Scientist: The target is a zinc finger CGNR domain-containing protein from Gloeobacter.

Target sequence: MKSACLELLNSEEHDYRGSGLTTDRMNDRYWLPAFLKRWNLETDPSPGEEERAGLIALRSLLRAMVMQRAADAPLSAEQVKAFNALLLPVPLRYHLGEQGGGYRLELLPVVRDWQWVLSEIALSFAEVLVDPQRFRRLKVCENHDCRWVFYDRSKGCTRRWCEDSTCGNLLKVRRFRKRQAASRAEK

Starting minibinder: MEFSRFDAYILAFAKIALRRALARGESAEAIEEIKRLIVALVDPDTRKRIRSRLDELEDELRRRR

Modelled complex:
């Protein structure tokens, strides 16, 4: 699953090795314009500080909701109420587009403003949320230093970390070292 | 009594909605409807505080222009 909500959730990055280093892409003045362009969410005028703060609030709310999923707990009433504040009316129109020799029916905004941007990102999360089989696949990496949110595409929904090449290998090394230390203590 | 973390999120999102409505020149009735929708989302015991904050936000946003 590639979606605006996942990229937003992961825009605050943590060093998976546990250094404590945090990189917030919202502090990079080039990241937000590129993010909006990647997801076709550009606005006129460009977002200012209040718009950025709203997006940060959305990221925080979505993370709180994902943490409920990770704990196998239902969303709180407060979380659902806050989420619904993103779904205030936004004028849309249908558009018949051409794509790859066929046609697509699209919903486009009448005006590309910041309310529309927040609602689009919220809706990308809602599409997963309303399908329990998809929502259970939305996970947080078991490496607590990493905090990466990912969508588990494995057949049995069995992935426990974001990437094998990073946290997968790190956790395997940590497990090996624990067994090695336990074996030495027995001697 | 302080706003909960989630009521604070609601106010942040509400500011964006009000700013949009004012920038588009929407009627006083449309702006009032936005406020009513938002107030309905919060617990009854915080509704007066939320409503008061929404009225302040509208006034602040109008003063910018």
């Amino acid at each position: 699953m590639k979606s605006a909500c996942l990229e937003l959730l992961n825009s605050e990055e943590h060093d998976y090795r546990g250094s404590g280093l945090t990189t917030d892409r919202m502090n990079d003045r080039y990241w937000l314009p590129a993010f909006l362009k990647r997801w076709n969410l550009e606005t006129d005028p460009s977002p200012g500080e209040e718009e950025r703060a709203g997006l940060i609030a959305l990221r925080s709310l979505l993370r709180a909701m994902v943490m409920q999923r990770a704990a196998d707990a239902p969303l709180s009433a407060e979380q659902v109420k806050a989420f619904n504040a993103l779904l205030l009316p936004v004028p849309l129109r249908y558009h018949l587009g051409e794509q790859g020799g066929g046609y697509r029916l699209e919903l486009l905004p009448v005006v590309r403003d910041w309310q529309w941007v927040l609602s689009e990102i919220a809706l990308s999360f809602a599409e997963v949320l309303v399908d329990p089989q998809r929502f259970r696949r939305l996970k947080v990496c078991e490496n607590h230093d990493c905090r990466w949110v990912f969508y588990d595409r494995s057949k049995g929904c069995t992935r426990r970390w974001c990437e094998d090449s990073t946290c997968g290998n790190l956790l395997k090394v940590r497990r090996f070292r624990k067994r090695q230390a336990a074996s030495r203590a027995e001697k | 009594m302080e706003f909960s973390r989630f009521d604070a999120y609601i106010l942040a999102f509400a500011k964006i909605a009000l700013r949009r409505a004012l920038a588009r020149g929407e009627s006083a009735e449309a702006i009032e409807e936005i406020k009513r929708l938002i107030v309905a989302l919060v617990d009854p015991d915080t509704r007066k505080r939320i409503r008061s904050r929404l009225d302040e936000l509208e006034d602040e946003l109008r003063r910018r222009r």

Colleague: All structures and outcomes here are computed predictions, not measurements.

Scientist: The binder's R20 rests against target D113 and Q115, forming a salt bridge with D113. Would R20Q hurt the binder's grip?

Colleague: Yes, it is predicted to weaken binding, so the starting design remains our template. The variant cannot be placed reliably. Glutamine may fit poorly here, though that alone doesn't show a need for charge.

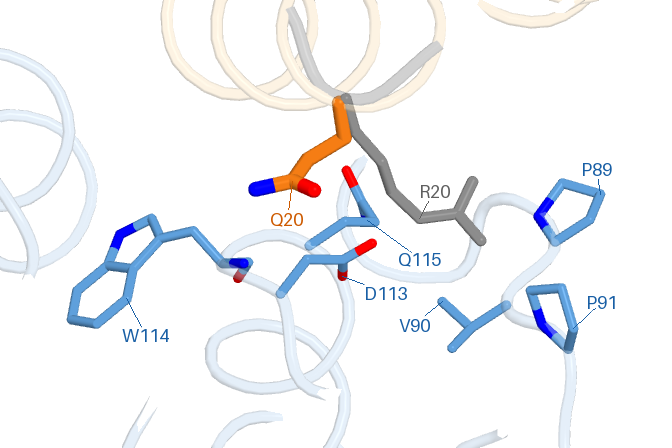
R20Q overlaid on the earlier pose, with the old side chain gray, the new one orange, and target residues, including D113 and Q115, blue. Dashes in these pictures mark polar contacts in a single prediction; only those that persist from model to model count as bonds in the text.

Scientist: F6, in the binder's first helix, touches target L61, A64, E78, Q79 and A82. Is F6Y expected to keep, gain or lose binding?

Colleague: It is expected to gain, and Y6 enters the template. The ring keeps those neighbours and adds a hydrogen bond to target Q79, which probably explains the gain. Elsewhere, binder I16 loses contact with target E51.

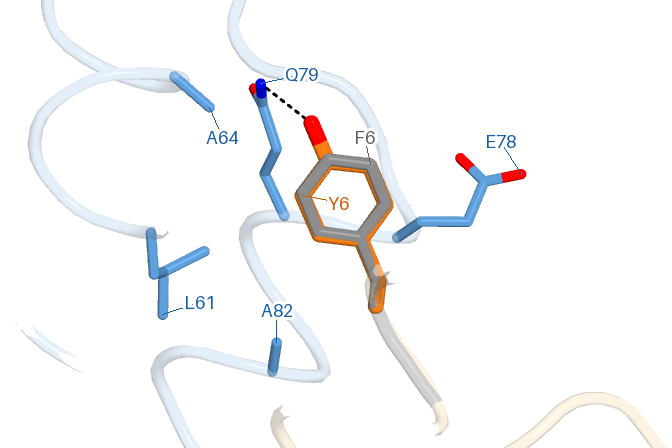
F6Y among target L61, E78, Q79 and A82.

Scientist: Binder F13 sits against target A57, L58, L61, A85 and L86. Does F13L weaken the interaction?

Colleague: Yes, the predicted interaction is far weaker, and F13 stays. No dependable binding pose emerges. Leucine is also hydrophobic, but presumably cannot cover this broad nonpolar patch as the ring does.

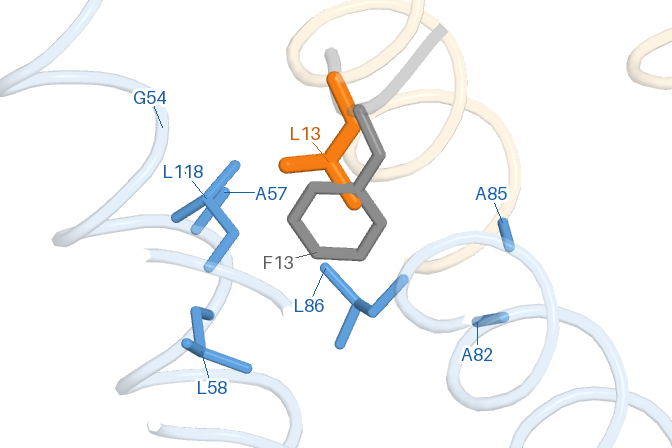
F13L beside target A57, L58, A85 and L86.

Scientist: Binder R24 only grazes target P91 and V111. Is binding better after R24K, or not?

Colleague: Not. It is predicted to be much worse, so we keep arginine. The variant's placement is uncertain, and such light contacts don't explain the loss. Since lysine retains the charge, arginine's reach or hydrogen-bonding head may matter.

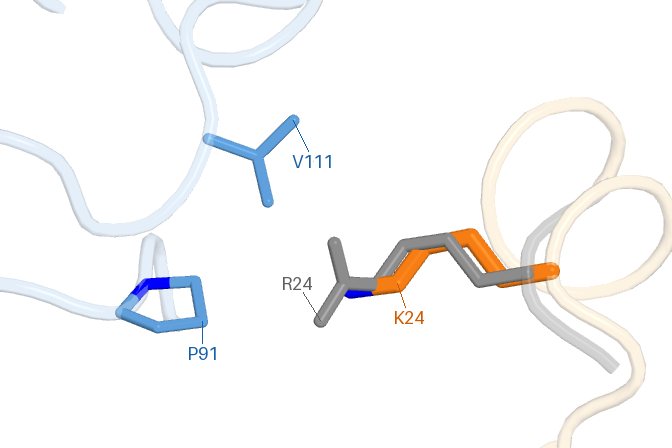
R24K near target P91 and V111.

Scientist: Binder Y9 lies on target A57, S60 and L61. Does Y9F improve recognition of the target?

Colleague: No, predicted recognition worsens sharply, and the template stands. Only a hydroxyl is removed, yet the binder has no convincing pose. Y9 shows no hydrogen bond to the target, so its contacts leave this unexplained.

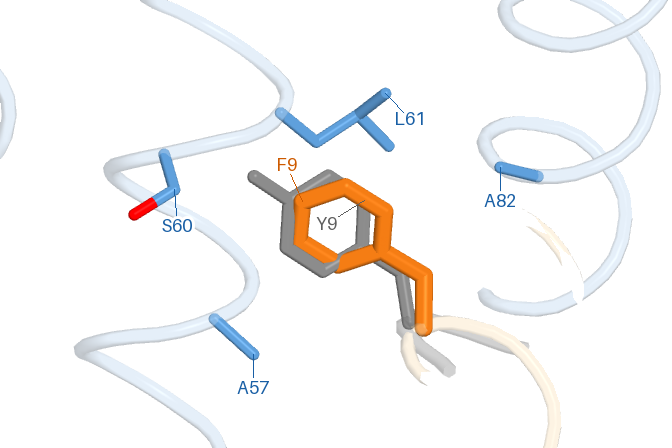
Y9F beside target A57, S60 and L61.

Scientist: Besides those contacts of binder Y9 and R24, its K15 forms a salt bridge with target E50. Would Y9H/K15N/R24K hurt its grip?

Colleague: Yes, modelled binding falls steeply, and none of the edits is kept. There is no trustworthy pose to inspect. R24K, damaging alone, could account for the loss, so we can't judge the other two.

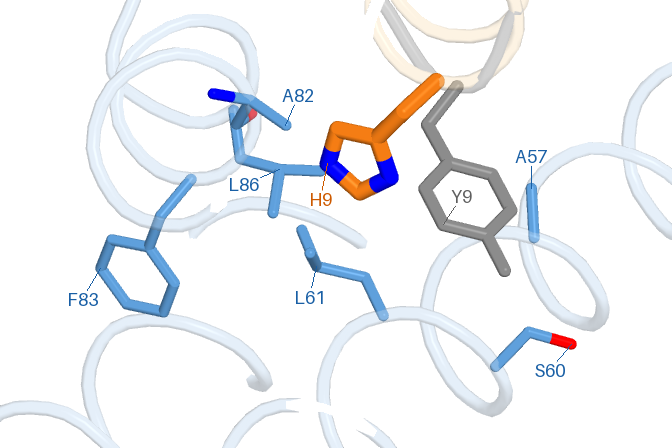
Y9H overlaid on the earlier pose, near target A57, S60 and L61.

Scientist: Binder R20 still pairs with target D113 and touches Q115. Should R20N keep, gain or lose binding?

Colleague: It is predicted to gain, and becomes the template. N20 touches target D113 without a salt bridge, and binder R19 loses its bridge to target E50. Charge at position 20 is evidently dispensable. Given glutamine's result, a shorter side chain may fit better.

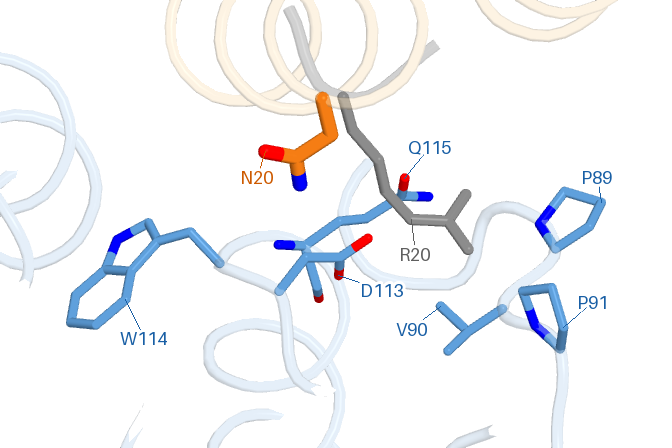
R20N near target D113, W114 and Q115.

Scientist: Binder N20 now rests on target D113. Does N20S weaken the interaction?

Colleague: No, the computed interaction tightens greatly, and S20 is carried forward. Serine still touches target D113 and hydrogen-bonds to the backbone of Q115. Binder R24 now packs against target P91 and hydrogen-bonds to Q115, and binder R19 regains its bridge to target E50, although binder Y6 leaves target A64. A small residue probably lets this end of the helix settle closer.

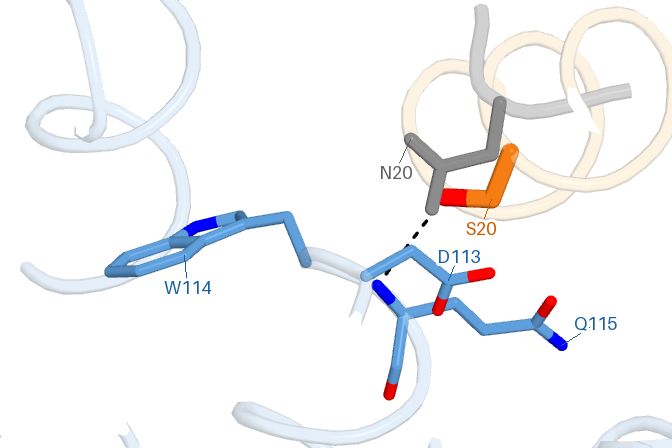
N20S beside target D113, W114 and Q115.

Scientist: Binder R5 just brushes target S60 and A64. Is binding better after R5Q, or not?

Colleague: Not better; about the same in the prediction, so R5 stays. Glutamine finds no lasting contact, and binder I10 slips off target K81. Position 5 seems to contribute little in this template.

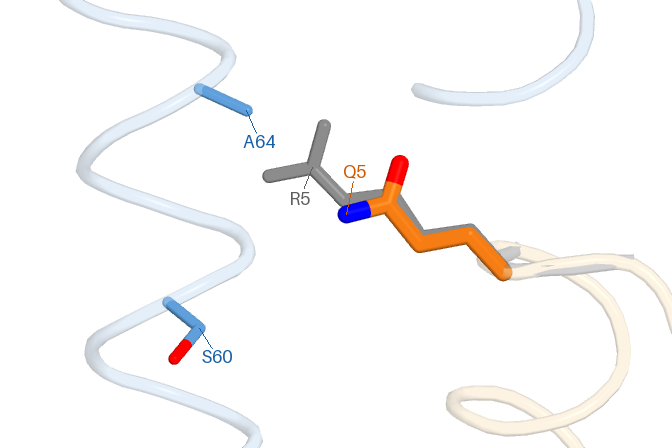
R5Q near target S60 and A64.

Scientist: Binder K15 has its salt bridge to target E50. Does K15R improve recognition?

Colleague: No, predicted recognition is essentially unaffected, and the template keeps K15. Arginine makes the same bridge, suggesting that either positive side chain serves.

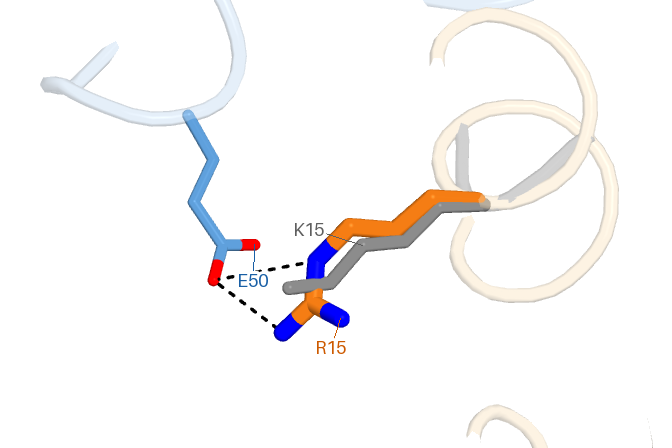
K15R beside target E50.

Scientist: In the binder's second helix, L37 leans on L88 and P89 of a target loop. Would L37Q hurt the grip?

Colleague: No, binding is expected to hold steady, and L37 remains. Glutamine keeps the contact with target L88 but not P89. Its methylene groups may supply enough packing despite the polar tip.

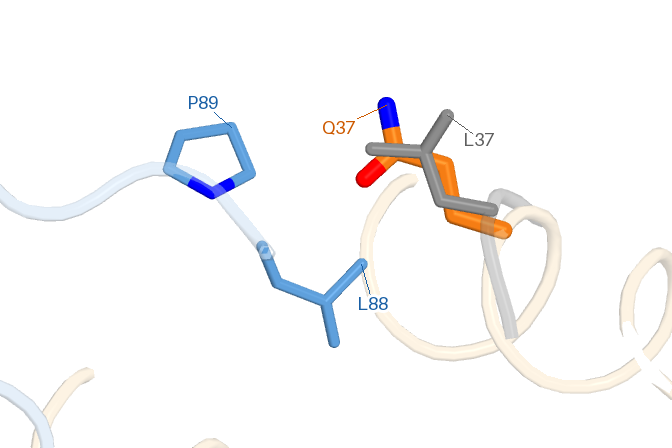
L37Q against target L88 and P89.

Scientist: Binder Y9 touches target A57, S60 and L61, binder A12 hardly reaches target A57, and binder A14 has no stable target contact. Is Y9M/A12I/A14G expected to keep, gain or lose binding?

Colleague: It is expected to gain, and all three edits join the template. M9 lies on target S60 and L61, I12 packs against target A57, and G14 still has no steady partner.

Binder R5 gains a hydrogen bond to target S60, and binder A17 and L41 reach target L88 and K81, respectively. The salt bridges from binder K15 to target E50 and from binder R19 to target E51 disappear. Flexible methionine and bulky isoleucine may share this surface better than tyrosine and alanine do, but the step isolates no single edit.

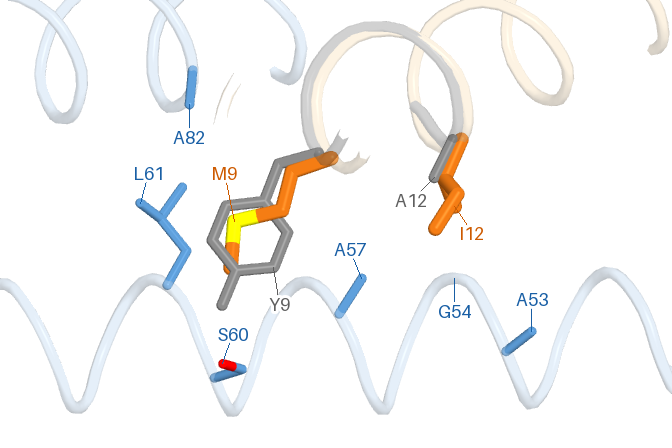
Y9M and A12I beside target A57, S60 and L61.

Scientist: Binder S20 touches target D113 and hydrogen-bonds to the Q115 backbone. Does S20G weaken the interaction?

Colleague: No, the modelled interaction is essentially unchanged, and we retain serine. Glycine loses the hydrogen bond and only skims those residues. That suggests serine's advantage comes more from its small size than from its hydroxyl.

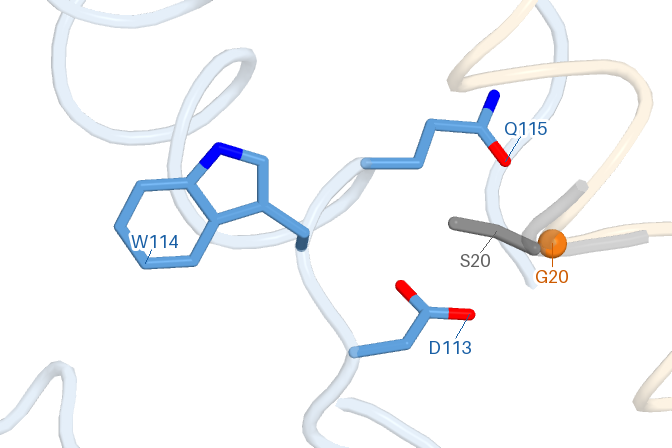
S20G near target D113, W114 and Q115.

Scientist: Binder A17 nestles against target L88 and Q115. Is binding better after A17R, or not?

Colleague: Not. Predicted binding is worse, so alanine stays. Arginine still touches target L88 and hydrogen-bonds to Q115 and to the backbone of L88 and P89. However, binder I16, L37 and I38 lose their contacts with target Q115, P89 and L88, respectively. The long side chain may disturb more packing than its new bonds repay.

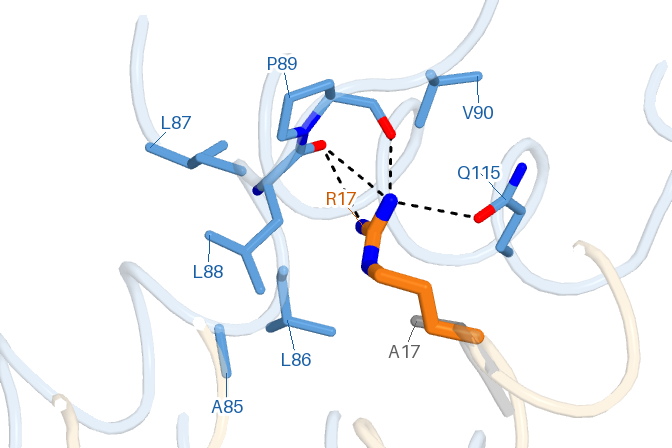
A17R among target L88, P89 and Q115.

Scientist: Binder R5 hydrogen-bonds to target S60. Binder Y6 touches target L61, E78, Q79 and A82, and binder F13 covers target A57, L58, L61, A85 and L86. Does R5H/Y6D/F13V improve recognition?

Colleague: No, predicted recognition is far worse, and the template is unchanged. H5 has no lasting contact, D6 touches only target E78, and V13 reaches only target A85 and L86. Removing both rings strips away packing, and aspartate beside glutamate may add repulsion. This agrees with the F13L result, though the three edits can't be separated.

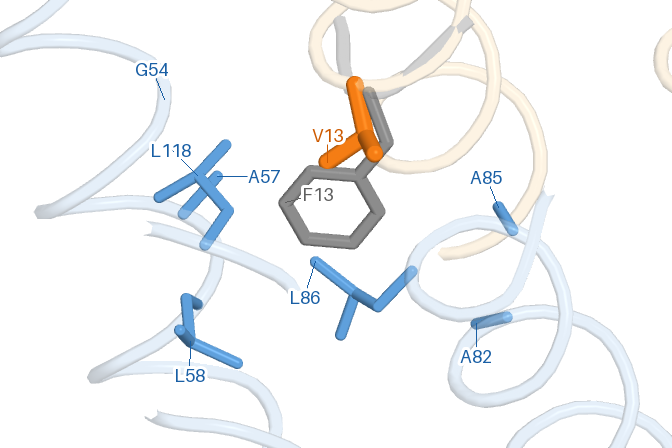
F13V beside target A57, L58, A85 and L86.

Scientist: Which design is best overall?

Colleague: The template carrying F6Y/Y9M/A12I/A14G/R20S. It has a confidently modelled interface and is predicted to bind far better than the start.

Final sequence: MEFSRYDAMILIFGKIALRSALARGESAEAIEEIKRLIVALVDPDTRKRIRSRLDELEDELRRRR

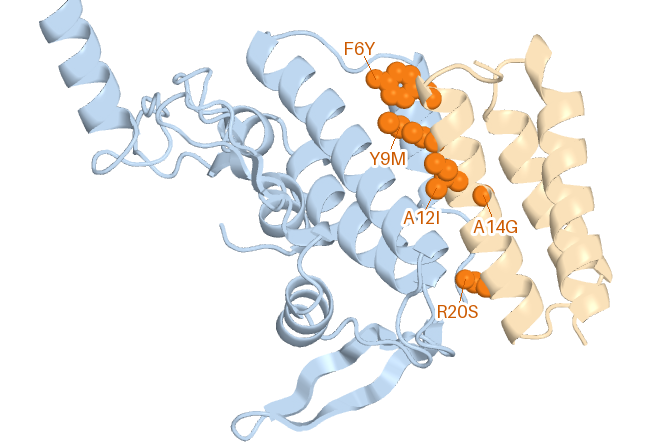
The final complex, with the target pale blue, the binder pale orange, and side chains that differ from the start as orange spheres.

Scientist: What does this target want from a binder?

Colleague: The predictions favor a hydrophobic face on the first helix, centred on binder F13, whose ring covers the patch around target L58, L61 and L86. Binder M9, I10, I12 and I16 extend that face, while Y6 combines ring packing with a hydrogen bond to target Q79. From the second helix, binder L37, I38 and L41 cover the region around target A85 and L88.

Near target D113 and Q115, the predictions favor a small residue at binder position 20, either serine or glycine, and arginine at 24. In the final design, that arginine touches target P91 and V111, forms a salt bridge with D113 and hydrogen-bonds to Q115.

Binder positions 5, 15 and 37 tolerate the single edits tried. Position 9 is harder to read, since phenylalanine fares badly and methionine is seen only alongside other edits. The predictions argue against shrinking binder F13, swapping R24 for lysine, or putting long side chains at 17 or 20.